# Side-chain changes in a nanobody against a YheC/YheD family protein

Target, a YheC/YheD family protein from Bacillales: MRQVADKWNKFDVLKRHKGVARHIPPMLSYNAENLRQMLDSHDFIVAKPLIGTGGNGVVKIVKISEDLYSCHYRRKNVKLDSWNKLIEHINRIRRGRNYMLQKGIHLITIQGKPVDYRVKMVKDKSIWKITAVVARVARTGQFVTNLCNGGTMLKGFEALRSTYPSNTAKLKKRTMTGVARTSTRLLEKEYPGIGSLGFDFGVDQKGKIWMFEVNTRPS

Starting nanobody: EVQLVESGGGVVQPGGSLRLSCAASGFLIRLEDMYWYRQAAGIERELIASIYVLGLIEYVKSVKGRFTISRDNSENTMYLQMNSLRAEDTGLYYCAKLKDDDDDDVVLGDEKYLYWGQGTLVTVSS

Predicted starting complex, target first:
């Protein structure tokens, strides 16, 4: 099966369709100027390598105040008291890799824990199928589900129903699966030969559904 | 309860046109991805056209440019306009939707995971 590892290229394809694009958080390629712009405009920023899996290299960046930043990477949250120190710290994490910046989204929680949703799609005999809709509930004290290990997995509808009435939960799940199906067609048209896709969604505190990631070899 | 009723089939000469209808009940067509399939004798059902809830429309090569899928959300009805018909288009035409996703473990790969109509027969003969 064909794999498309570059996250930017997949999102670039998806952003061409207005119905899908409204579910994609604002994003820019990484450089210091773009990071400053996004930190000035948004509550927090997620920086990710363009190529990579399992949340490796993903960092959460917050501007706490003028010339004071926090950077959450793996298990550590460090405070950095200048712009130059922030940039040096991110460069050590990047290790020369190309990165993208994505607006951080304040997700709904279950018992105070962040939740995201994975829609898995597999092509079987020329037909794409949804094989799973699962929710991943972060462990207590974790900030980003992409970096969570050992969290709780639930069926996606069950997790949505813990926050919403059943009819609303059904509509939220249908929005995620509908976006995933259309996105799958857009990606296959651009990249013939793909056969497995995973779409990571979150729901913000206003109930809006956001797509954070698309993987060609989800697990 | 989900029901799909196809109509509009008939006998037509090569180069002719037909318009198929798929009347839906038990769900809102505007909230679903919808599909047209056809089945010629001795052959497995073939997906020929799709209309997605977000507005994407797709056709297989053999019908692209000749067939047009559309829907009327106020009538809860999907259509397939078939122009420039060929003998190879002869078959039983079905509209379809995926079964309700209350079951997170739906494994699609065959017709048992789709709601189907009873089909409408199209015969293209000289």
């Amino acid at each position: 099966m064909r794999q498309v590892a570059d996250k930017w290229n997949k999102f670039d394809v998806l952003k061409r369709h207005k119905g899908v694009a409204r579910h994609i958080p604002p994003m820019l390629s990484y450089n210091a100027e773009n990071l400053r712009q996004m930190l000035d405009s948004h509550d927090f920023i997620v920086a990710k390598p363009l190529i990579g899996t399992g949340g490796n290299g993903v960092v959460k960046i917050v501007k706490i105040s003028e010339d004071l930043y926090s950077c959450h990477y793996r298990r550590k949250n460090v405070k950095l008291d200048s712009w130059n120190k922030l940039i040096e710290h991110i460069n050590r994490i990047r290790r020369g890799r190309n990165y993208m910046l994505q607006k951080g989204i304040h997700l709904i929680t279950i018992q105070g824990k962040p939740v995201d949703y994975r829609v898995k799609m597999v092509k079987d005999k020329s037909i794409w199928k949804i094989t799973a809709v699962v929710a991943r509930v972060a462990r207590t004290g974790q900030f980003v589900t992409n970096l969570c290990n050992g969290g709780t997995m639930l069926k996606g509808f069950e997790a949505l129903r813990s926050t919403y009435p059943s009819n609303t939960a059904k509509l939220k799940k249908r929005t995620m699966t509908g976006v995933a199906r259309t996105s799958t067609r857009l990606l296959e048209k651009e990249y013939p030969g793909i056969g497995s896709l995973g779409f990571d969604f979150g729901v913000d505190q206003k109930g809006k559904i956001w797509m954070f990631e698309v993987n060609t070899r989800p697990s | 309860e989900v029901q799909l009723v196809e109509s509009g089939g008939g006998v037509v000469q090569p180069g002719g046109s037909l318009r198929l209808s798929c009347a839906a009940s038990g769900f809102l067509i505007r909230l679903e991805d919808m599909y047209w399939y056809r089945q010629a004798a001795g052959i497995e059902r073939e997906l020929i056209a799709s209309i997605y809830v977000l507005g994407l429309i797709e056709y297989v090569k053999s019908v692209k440019g000749r067939f047009t899928i559309s829907r009327d959300n106020s009538e809860n009805t999907m259509y397939l306009q078939m122009n420039s018909l060929r003998a190879e288009d002869t078959g039983l035409y079905y509209c379809a939707k995926l079964k309700d996703d209350d079951d997170d473990d739906v494994v699609l790969g065959d017709e048992k995971y789709l709601y189907w109509g009873q089909g409408t027969l199209v015969t293209v003969s000289s």

The site centres on a helical stretch of the target bearing K170, K173, R174, R181 and R185, along with V179, T182 and L186. Nearby strands contribute I127, K129 and K155.

All structures are computed, and each verdict on binding comes from calculation rather than measurement. Numbering is sequential along each chain. Every round changes the template, the best nanobody so far.

## Round 1: L56H + D104Y

What follows from placing histidine in CDR2 and tyrosine in CDR3?

The pair is predicted to be severely damaging, and no reliable pose emerges. In the template, L56 rests against target T182, R185 and L186, while D104 forms a salt bridge with target K173. Losing either the hydrophobic fit or the charge could be responsible.

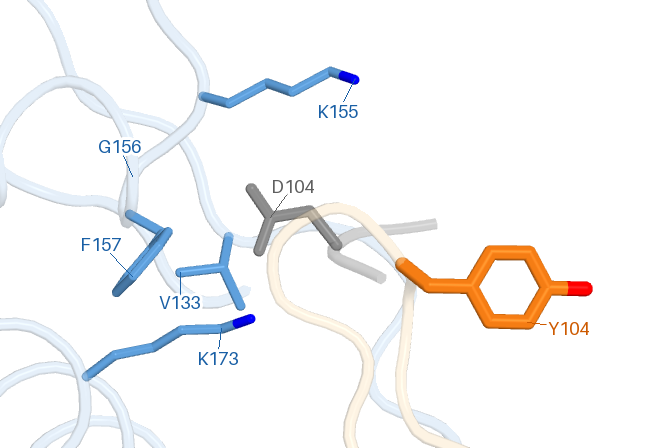
D104Y near target K155, F157 and K173, with the old side chain gray, the new one orange and target residues blue. Here and below, any dashes link polar atoms that lie close in one sampled model; the description keeps to bonds found in a majority of the models.

## Round 2: E58W + D102E

How does tryptophan in CDR2 fare alongside a longer acid in CDR3?

The modelled interaction gets stronger, and both changes enter the template. W58 gives up a salt bridge to target R185 but still lies against it, a plausible fit for a broad aromatic ring. D102 only grazes target K170, whereas E102 pairs with its charge and meets target F157. Binder Y52 also gains a hydrogen bond to R185. Either change could account for the gain.

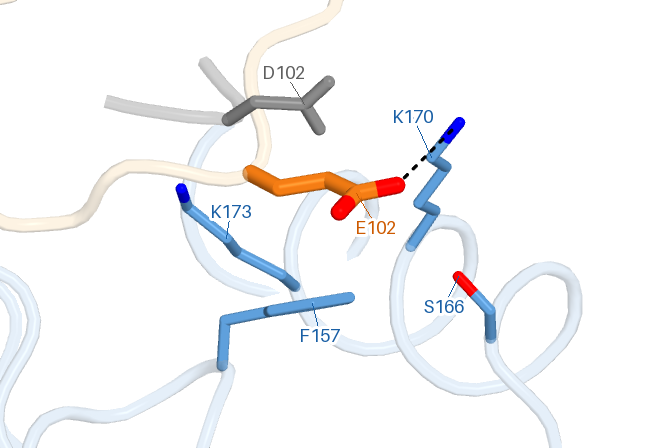
D102E beside target F157, K170 and K173.

## Round 3: E32Y + L56N

What if a CDR1 acid becomes aromatic and a CDR2 leucine turns polar?

Predicted binding diminishes sharply, leaving no dependable pose. The changes remove the acid that pairs with target R174 and the leucine that covers target T182 and L186. Their costs cannot be separated.

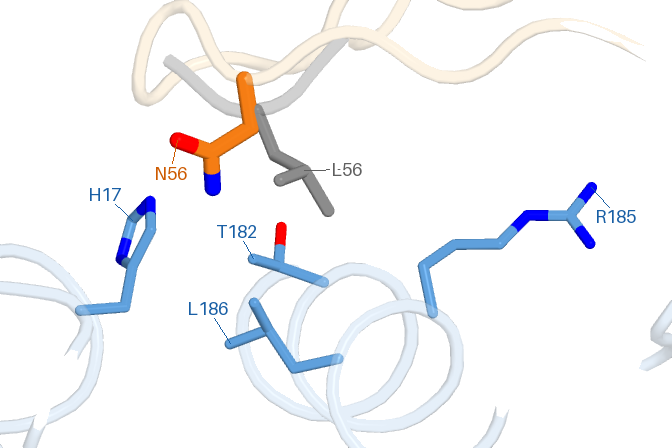
L56N laid onto the template's pose, near target T182, R185 and L186.

## Round 4: L98D

What does trading leucine for aspartate early in CDR3 do?

It is predicted to boost binding greatly, and D98 joins the template. L98 simply leans on target R181, while D98 forms a salt bridge with it, suggesting that this arginine prefers an opposite charge. Elsewhere, binder Y35 gains a hydrogen bond to R181, binder Y37 meets target I127, and binder D104 hydrogen-bonds to the backbone of target E158.

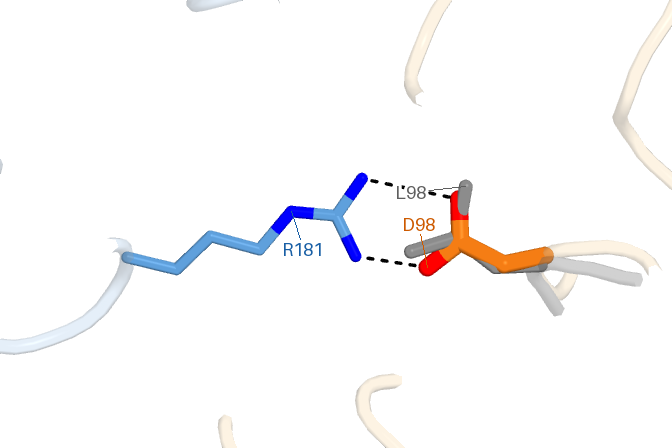
L98D beside target R181.

## Round 5: W58N + D104W

Suppose CDR2 gives up a tryptophan and CDR3 receives one: what happens?

The modelled interaction gets much weaker, and the pose shifts. N58 scarcely reaches target R185, which W58 lies against. W104 settles on target V134, M153, L154 and K155, without the aspartate's salt bridge to K173 or its hydrogen bonds to the target backbone at G156, F157 and E158. The new packing apparently cannot offset the combined losses.

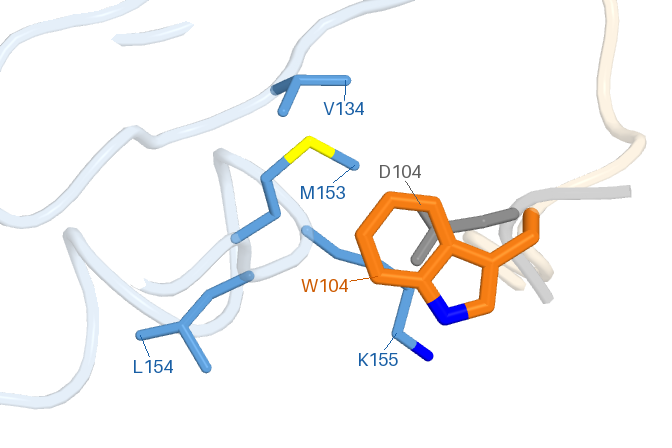
D104W near target V134, M153, L154 and K155, with the old binder laid onto the new pose.

## Round 6: E102L

How does binding respond to leucine in place of this CDR3 glutamate?

The change is predicted to be tolerated, with no clear gain, so the template keeps E102. L102 makes no lasting contact, giving up target F157 and the salt bridge to target K170. That bridge may be dispensable because binder D100 also pairs with K170.

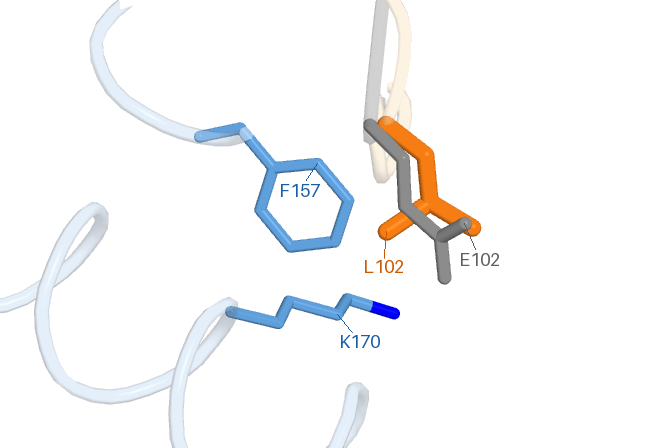
E102L near target F157 and K170.

## Round 7: E32A + D110Q

What comes of neutralizing one acid in CDR1 and another in CDR3?

This is predicted to diminish binding greatly, and the nanobody cannot be placed with confidence. In the template, E32 pairs with target R174 and D110 with target K129. At least one of these acids probably matters on such a basic surface.

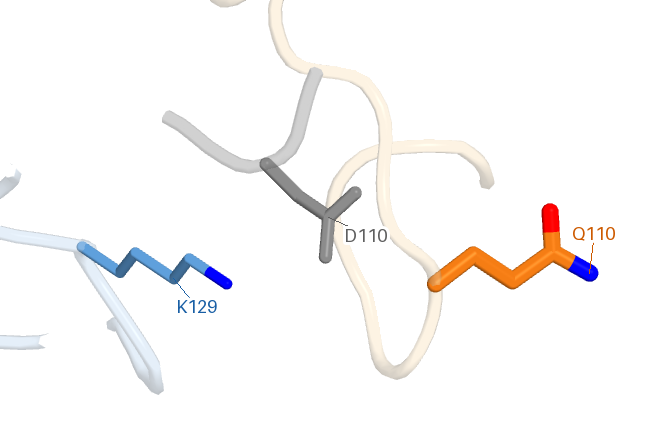
D110Q laid onto the template's pose, beside target K129.

## Round 8: D98W + D104S

How do tryptophan and serine compare with two CDR3 aspartates?

Together they are predicted to be highly damaging. W98 touches target R181 but cannot form a salt bridge, and binder Y35 loses its hydrogen bond there. S104 makes a backbone hydrogen bond to target K173 in place of the aspartate's wider network. Lost charge at either position is a likely cause.

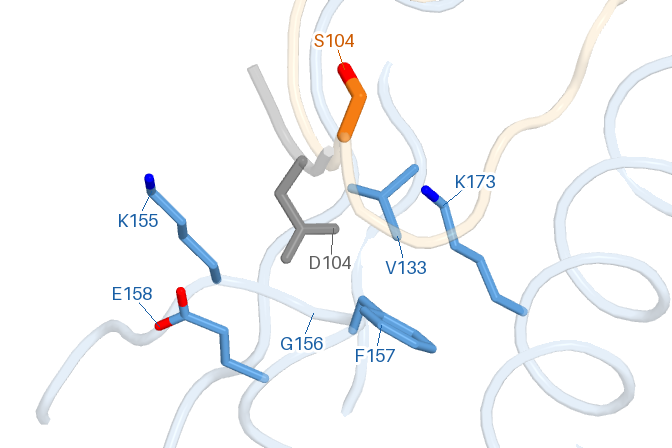
D104S among target G156, F157, E158 and K173.

## Round 9: L54S + D101Q

What is the effect of serine in CDR2 combined with glutamine in CDR3?

Computed binding falls steeply, with no trustworthy pose. Template L54 sits against target V179 and T182, while D101 only brushes target K173. Lost leucine packing is therefore the likelier explanation, though this round does not isolate it.

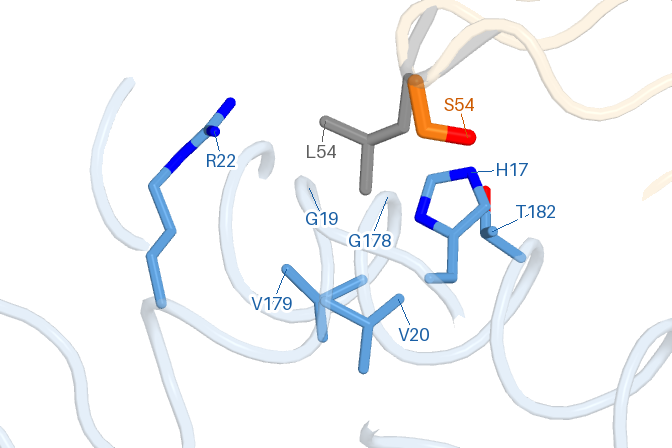
L54S laid onto the template's pose, near target H17, V179 and T182.

## Round 10: L54Y

What about tyrosine alone at that CDR2 position?

The modelled interaction gets weaker. Y54 still touches target V179 and T182 and adds G19 and G178, but its backbone no longer hydrogen-bonds to target H17. The larger ring may nudge the loop out of position.

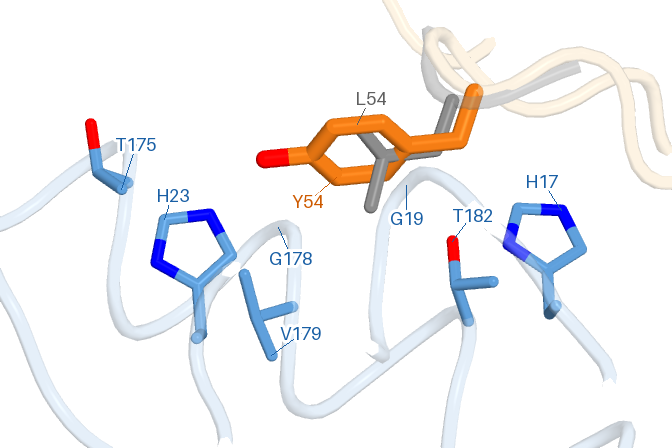
L54Y among target H17, G19, G178, V179 and T182.

## Round 11: D101W

How does the design respond when this CDR3 aspartate becomes tryptophan?

Predicted binding is essentially unchanged, and the template stays as it is. Both side chains merely skim target K173, so neither charge nor size seems to count for much here.

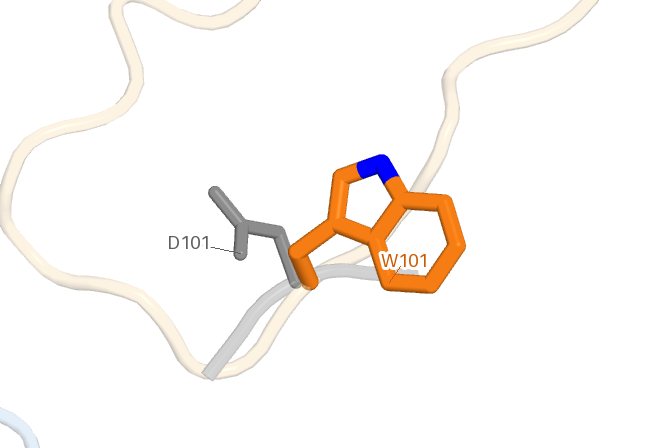
D101W, with no target residue close enough to be drawn.

## Round 12: Y52F + W58E

What happens when CDR2 drops a hydroxyl and regains its glutamate?

A large loss of binding is predicted. F52 stays against target R181 and R185 but lacks the hydrogen bond to R185. E58 restores a salt bridge to that arginine, yet the binder's framework loses contacts: Y37 and L47 with target I127, and E44 with target K125. Either change could contribute.

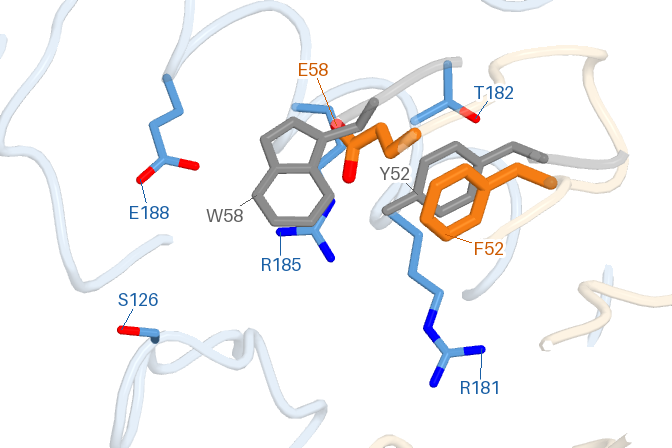
Y52F + W58E near target S126, R181 and R185.

## Round 13: W58E + E102D

With D98 in place, what does returning to these two starting residues do?

The reversal is predicted to be strongly damaging. D102 keeps the contacts with target F157 and K170. E58 pairs with target R185 but does not reach target S126, and the same framework contacts vanish as in round 12. This points to W58 helping to seat the nanobody, although it is never changed alone.

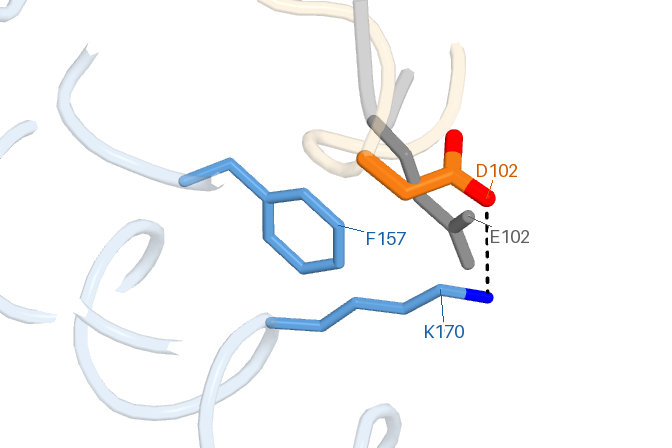
E102D beside target F157 and K170.

## Round 14: L54H + L108H

How do histidines compare with leucines in CDR2 and CDR3?

The modelled interaction gets far weaker, and no convincing pose is found. Template L54 covers target V179 and T182, while L108 lies against target I130 and pairs with it backbone to backbone. A polar ring may suit one or both spots poorly.

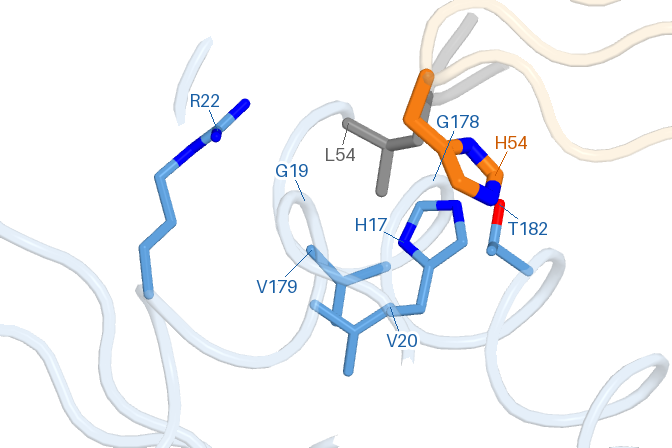
L54H laid onto the template's pose, near target H17, V179 and T182.

## The resulting design: E58W + L98D + D102E

The best design is the template from round 4, predicted to bind far better than the starting nanobody, with a confidently modelled interface.

Final sequence: EVQLVESGGGVVQPGGSLRLSCAASGFLIRLEDMYWYRQAAGIERELIASIYVLGLIWYVKSVKGRFTISRDNSENTMYLQMNSLRAEDTGLYYCAKDKDDEDDDVVLGDEKYLYWGQGTLVTVSS

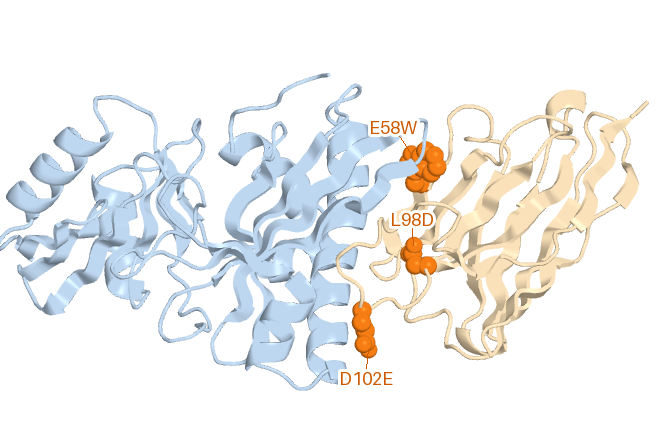
The final complex, with the target pale blue, the binder pale orange and the side chains from E58W + L98D + D102E as orange spheres.

## What this target wants

The predictions favor acids facing the target's basic residues. The clearest case is binder D98 against target R181. Paired changes also suggest keeping binder D104 for target K173 and the nearby backbone, E32 for target R174, and D110 for target K129.

They also favor leucine at binder position 54, against target V179 and T182. Less directly, they support leucines at 56 and 108, and the binder aromatics Y52 and W58 around target R185.

Binder positions 101 and 102 each tolerate a hydrophobic replacement. Elsewhere, the predictions argue against neutralizing the well-paired acids, making the contact leucines polar, or enlarging L54 to tyrosine, which touches more of the target yet fares worse.